How does a small protein grip a surface where exposed aromatic rings, open backbone groups and charged side chains sit close together? The rings need nonpolar cover, while any polar group that loses its water needs a new partner. That is the problem posed by this site on a thioredoxin domain-containing protein from Neisseriaceae.

The target sequence is: MQKDFRMTQRLLCVALLAASLAACSATRNKEDAQTLRARLAEAETAARLSAENTKRIEGMYSDIYFELNSLTVKNFEAKVKRGDTFYAYIGRPNCGDCNAFEPLLKRYVKQHKLENKLYFVNVYRLHQDKTAWAAFKQTYGLSGTPVLAKYSKGKQVNKLDYEDNGGISGDDLAAWLKQNKL

The starting minibinder, 74 residues long, is: MTPFERILAIVERAGGEFTHEDFQRIYEAFAEIFPDMPDPREAYGKFAFKLIVDLDEDEDTEEKIRELLEELRQ

Predicted starting complex, target first:
Amino acid sequence: MQKDFRMTQRLLCVALLAASLAACSATRNKEDAQTLRARLAEAETAARLSAENTKRIEGMYSDIYFELNSLTVKNFEAKVKRGDTFYAYIGRPNCGDCNAFEPLLKRYVKQHKLENKLYFVNVYRLHQDKTAWAAFKQTYGLSGTPVLAKYSKGKQVNKLDYEDNGGISGDDLAAWLKQNKL
Amino acid sequence: MTPFERILAIVERAGGEFTHEDFQRIYEAFAEIFPDMPDPREAYGKFAFKLIVDLDEDEDTEEKIRELLEELRQ
């Protein structure tokens, strides 16, 4: 009983001291709280910028580069212009639909031995220029990303376009591969 | 050849058309330069972006690779 009573007294005294310190130091507490909020805001800003920088790097890079041959946009354009017959996967790492599709695509790349037959074209940089991206989509027959497409004789021959198709299932992908004898 | 020289040779030969094997070889050379990198795929992503995506810039390839590697060393 004496032990519990003293514990209760101490808890009450601590609460009153805490309230008194807050009240008596209202001006200094306000400055300290403003300083602490400023430090917290700086830390949150640094964390957000670090996460945004990581996203920016991820948005420019995709591990599908380990699975497929690739072309820069410039080399893709040149390959179409000179009339090459080839197949492209046009996508970008910061594309949610691309990220959702790529696990399925990687499986079929391995199963169908597409490593040297399908070229990844990373349009991340191009997509950031709205005018250039709109022109590119119109020129090369894209509604968005991801797209699988065949080009030959300077023209798109066929495509499987995620946006047009409302997604790409394994059956859709298998059918497109069969159509192109891949 | 040093790992640096291997990266440079691949990038110059590729000219913006990389095989998946070239990409793997560049990664292996990168990992030799930084054998203790805690997250080598993430660090490689930072390096590879500047090296692969920005190949269309009018920059000295050797100097660019040296600068990118030095940035990661710090």

Every structure and binding outcome here is a computer prediction, with nothing measured at the bench. Each mutant is built on and compared with the working design, the best version so far, and all changes are in the binder.

Predicted binding strength for the E17→R mutant seems level with the starting design. This loop glutamate rests against the target's L71 and Y119. Arginine keeps L71, trades Y119 for target N75, and brings its positive charge near target R82. The reversal appears tolerated, but E17 stays.

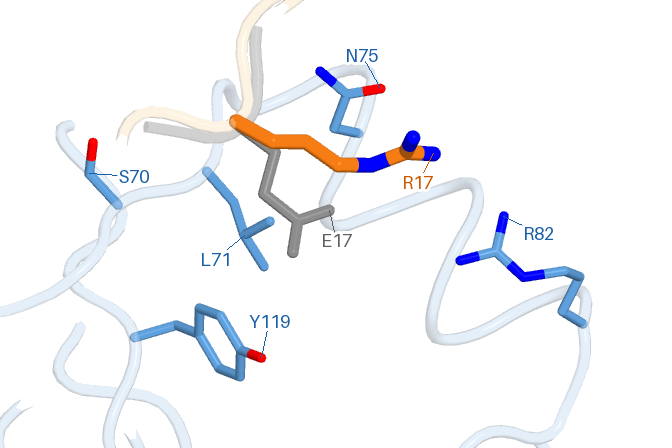
E17→R, with the old side chain gray, the new one orange, and target residues including L71, N75, R82 and Y119 blue. Dashes in these pictures mark polar contacts in a single prediction; the text follows the consensus of the predictions, so the two can differ.

E17→D versus the working design comes out equivalent in the prediction. Aspartate keeps the charge but is a carbon shorter, and it touches target L71 without reaching Y119. That suggests the Y119 contact matters little here. The working design is unchanged.

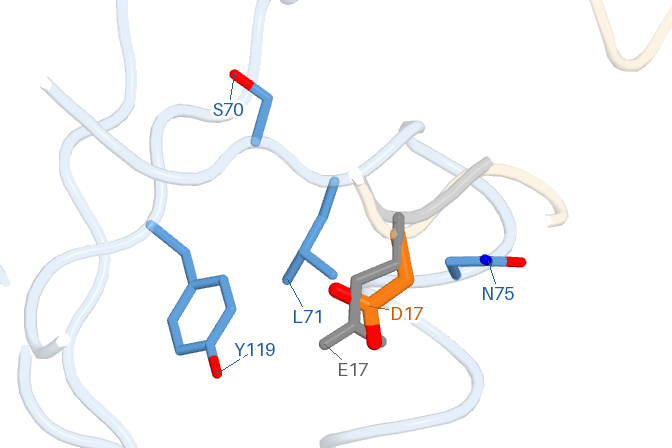
E17→D beside target S70, L71, N75 and Y119.

Against the working design, I52→M is predicted to make a better binder. In helix 3, isoleucine touches only target Y65. Methionine also reaches the target's S70, L71 and T72, while binder F49 gains contact with target N122. A flexible, unbranched chain probably fits the space between the ring and the neighboring strand better. M52 is carried forward.

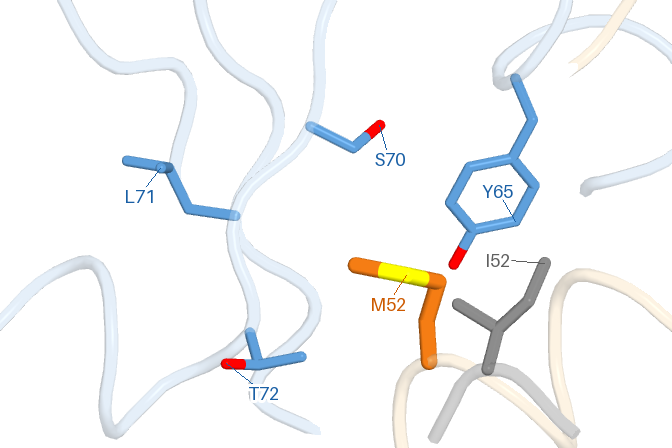
I52→M with target Y65, S70, L71 and T72.

With D56→Q, the binder is expected to bind as before. This helix 3 aspartate hydrogen-bonds to target T72 and the backbone of V73 and K74. Glutamine only grazes K74, and binder L55 loses its contact with T72. The contacts do not explain why these losses cost so little. D56 stays.

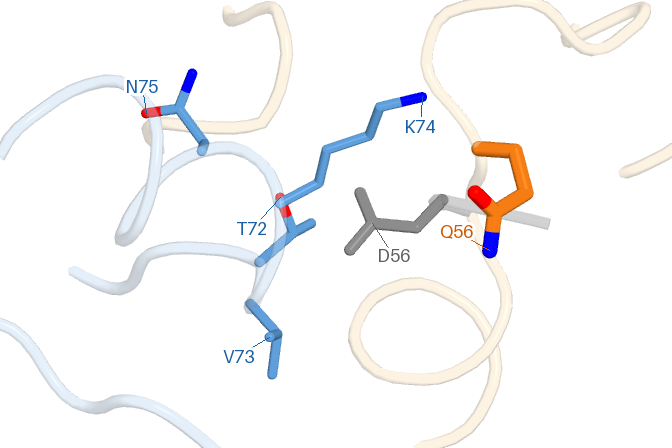
D56→Q near target T72, V73, K74 and N75.

E21→N + Q24→M, both in helix 2, have a neutral influence on modelled binding. Position 21 gives up a glancing contact with target N116, while methionine settles against target F66, which glutamine only brushed. Binder D56 also exchanges hydrogen bonds for a salt bridge to target K74. Gains and losses may cancel, and neither change is kept.

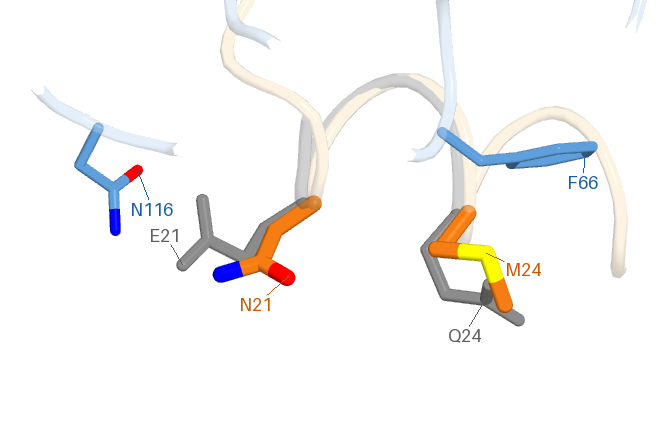
E21→N + Q24→M with target F66 and N116.

Adding V53→L is predicted to make binding tighter. In helix 3, valine lies against the target's N122 and R125. Leucine lets go of N122 but stays against R125, and its backbone now hydrogen-bonds to that arginine. Leucine generally suits a helix better than valine does, which may help position the backbone. L53 joins the working design.

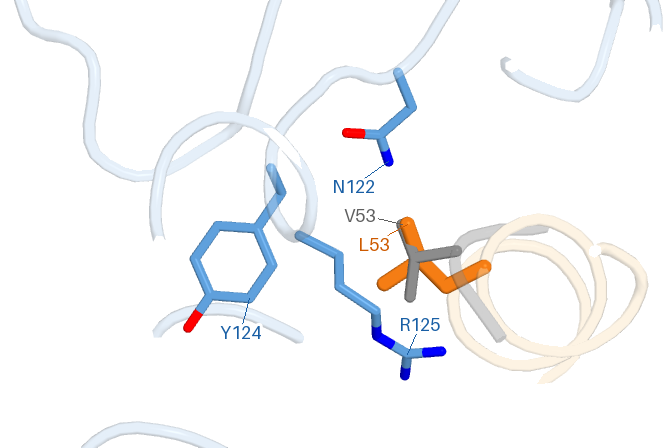
V53→L beside target N122, Y124 and R125.

Computed binding strength for E42→R + L55→F is far lower than for the working design. In helix 3, position 42 moves from skimming target S62 to touching G59, and phenylalanine keeps leucine's contact with target T72. Despite new contacts elsewhere, binder L53 loses its backbone bond to target R125, and binder D56 leaves T72. The bulkier ring may disturb this end of the helix, but either change could be responsible. Both are dropped.

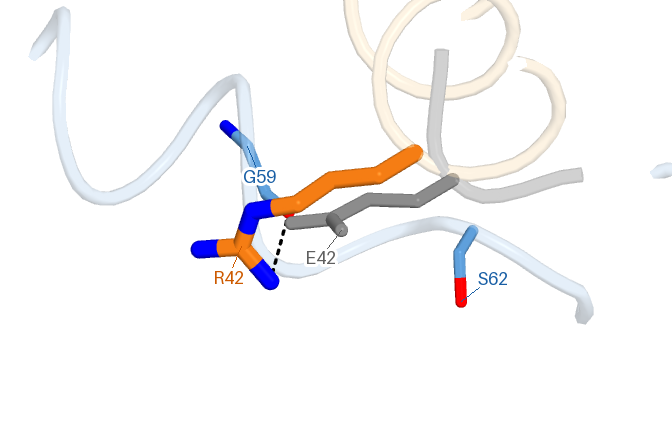
E42→R with target G59 and S62.

F23→H + P40→L versus the working design is predicted to be stronger. In helix 2, phenylalanine touches the target's Y65 and S70. Histidine keeps a ring against Y65 and hydrogen-bonds to S70, a plausible match for a partly polar spot. Position 40, in helix 3, has no lasting target contact before or after, yet nearby binder E42 gains a salt bridge to target K55, and binder E42 and K46 both reach target Y61. Removing proline may let the helix settle differently. The credit cannot be divided, and both changes are carried forward.

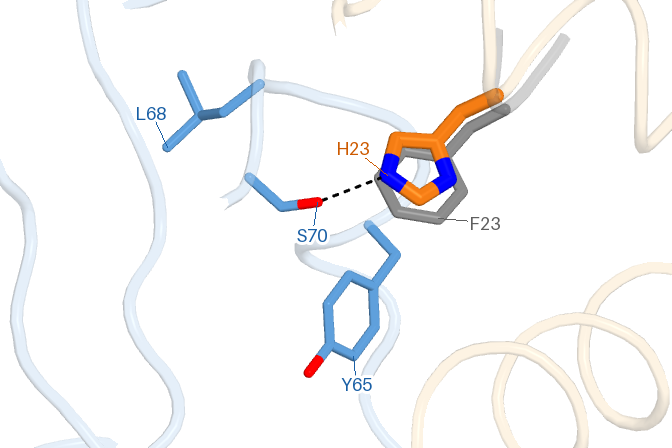
F23→H among target Y65, L68 and S70.

Against the working design, Q24→V + L55→Q is predicted to leave a much poorer binder. By now, binder Q24 hydrogen-bonds to the backbone of target F66, which valine's side chain cannot do. Binder L55 leans on target T72, whereas glutamine finds no regular partner. The binder's E42 salt bridge and L53 backbone bond go too. Either change, or both, could be costly, and neither is kept.

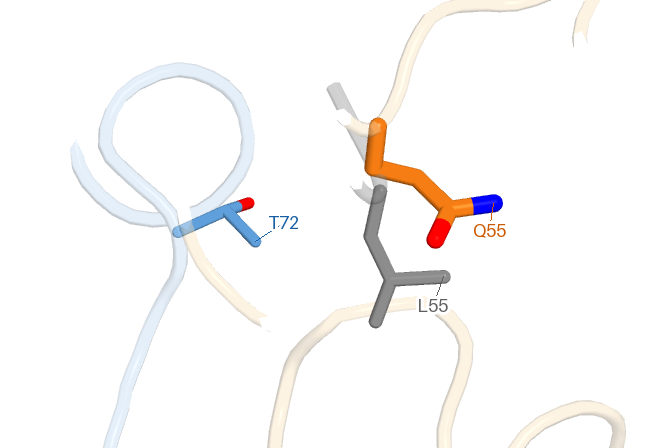
L55→Q near target T72.

With G16→L + H20→Y, the binder is expected to bind far less readily. Leucine keeps the loop's backbone bond to target T72 and adds contact with N75, but binder G15 loses its own bond to N75. In helix 2, tyrosine touches the target's F66, L68, E115 and N116, yet lacks histidine's hydrogen bond to the F66 backbone. The binder's E42 salt bridge also disappears. Added bulk seems a poor trade for these polar links, though the changes are not separated. Both are discarded.

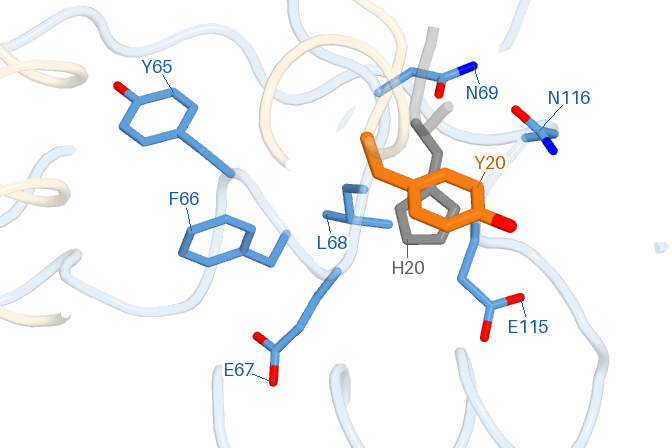
H20→Y with target residues including F66, E67, L68, E115 and N116.

G16→W + F49→L within the binding region strongly disfavors modelled binding. Tryptophan reaches the target's N75, A78 and R82, but the loop's backbone bond to T72 is lost. In helix 3, F49 nestles among target M60, Y61, P93, N122 and Y124, of which leucine retains only P93. A displaced loop and an underfilled pocket are both plausible causes. G16 and F49 stay.

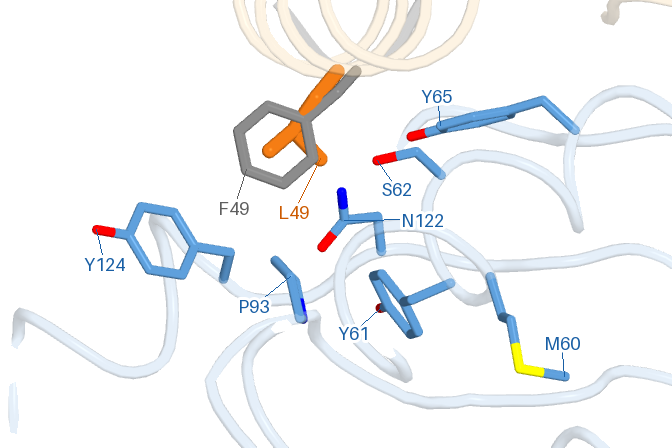
F49→L amid target residues including M60, Y61, P93, N122 and Y124.

Adding Y27→W is expected to make binding weaker. Either ring in this helix 2 position lies against target F66. With tryptophan, however, binder M52 loses target S70 and L71, and binder E42 loses its bridge to target K55. The larger ring may shift how the helices sit on the site. Y27 is retained.

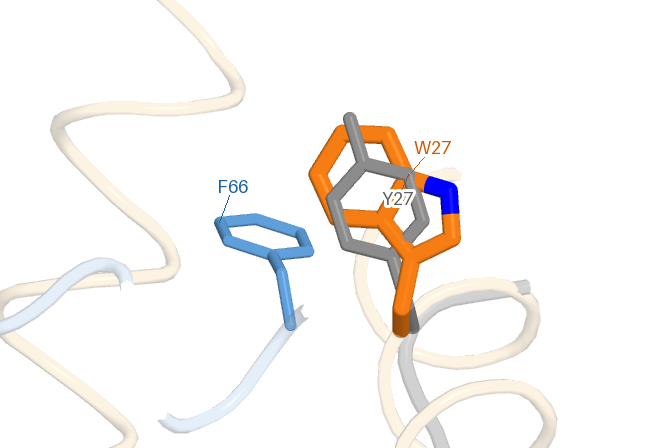
Y27→W beside target F66.

Predicted binding strength for G15→N seems level with the working design. This loop position hydrogen-bonds to target N75 through its backbone, which asparagine also does. The new side chain adds no target contact, and glycine stays.

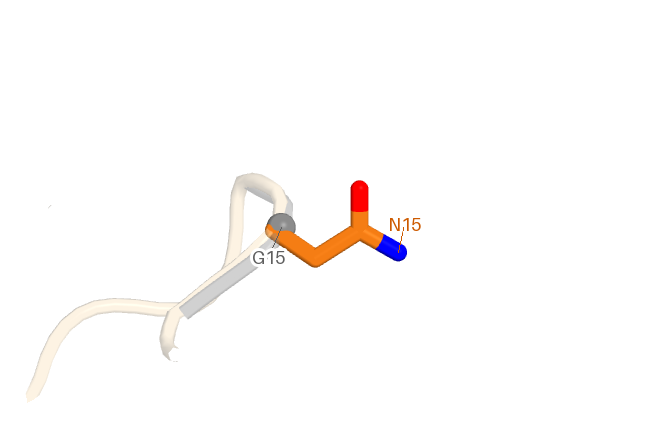
G15→N, with no target residue close enough to be drawn.

M52→Y versus the working design computes as weaker. Tyrosine keeps target Y65 but loses S70, L71 and T72, leaving the same lone partner that isoleucine had. Binder L53 also loses its backbone bond to target R125. Methionine's advantage therefore seems to come from flexible reach more than size, and it stays.

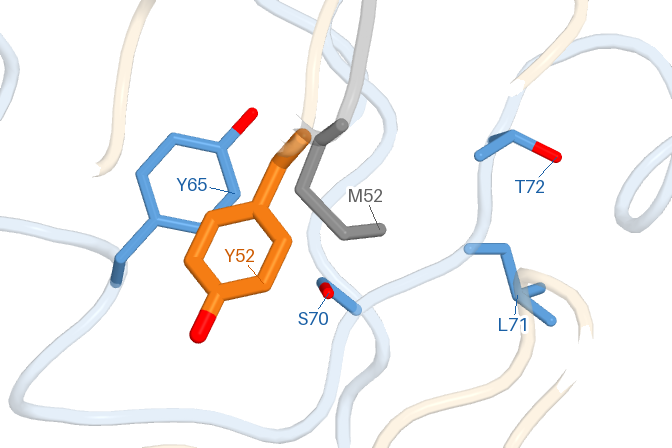
M52→Y with target Y65, S70, L71 and T72.

Against the working design, F49→H is predicted to leave binding unchanged. Histidine keeps the target's P93 and Y124, gives up M60 and Y61, and hydrogen-bonds to N122. The new bond may offset the lost nonpolar contact. F49 remains.

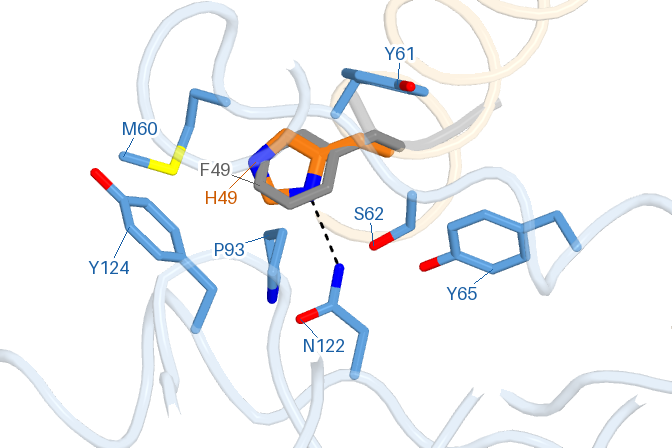
F49→H among target residues including M60, Y61, P93, N122 and Y124.

The best design overall carries F23→H + P40→L + I52→M + V53→L. It has a confidently modelled interface and is predicted to bind far better than the start.

Its sequence is: MTPFERILAIVERAGGEFTHEDHQRIYEAFAEIFPDMPDLREAYGKFAFKLMLDLDEDEDTEEKIRELLEELRQ

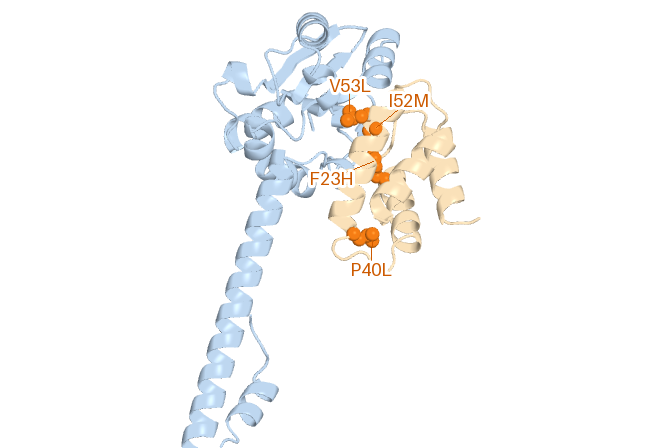
The whole final complex, with the target pale blue, the binder pale orange and the side chains that differ from the start as orange spheres.

The predictions favor a binder whose loop pairs backbone to backbone with the target, G16 with target T72 and F18 with target S70. In helix 2, they favor H20 and Q24 bonding to the backbone of target F66, with Y27 against that residue. A polar ring at binder position 23 suits target Y65 and S70, though its benefit is seen only alongside L40.

In helix 3, they favor flexible methionine at 52, spanning target Y65 and T72, and leucine at 53 beside target R125. Position 49 takes either phenylalanine or histidine against target P93 and Y124. The binder's E42 salt bridge to target K55 and L53 backbone bond to target R125 look worth preserving, since each vanishes in several poorer mutants.

Binder positions 15, 17 and 56 tolerate the changes tried. The predictions argue against tryptophan at 27 and tyrosine at 52 and, less certainly because those changes come in pairs, against enlarging G16 or replacing L55. On this surface, they favor side chains that fit without disturbing their neighbors' contacts.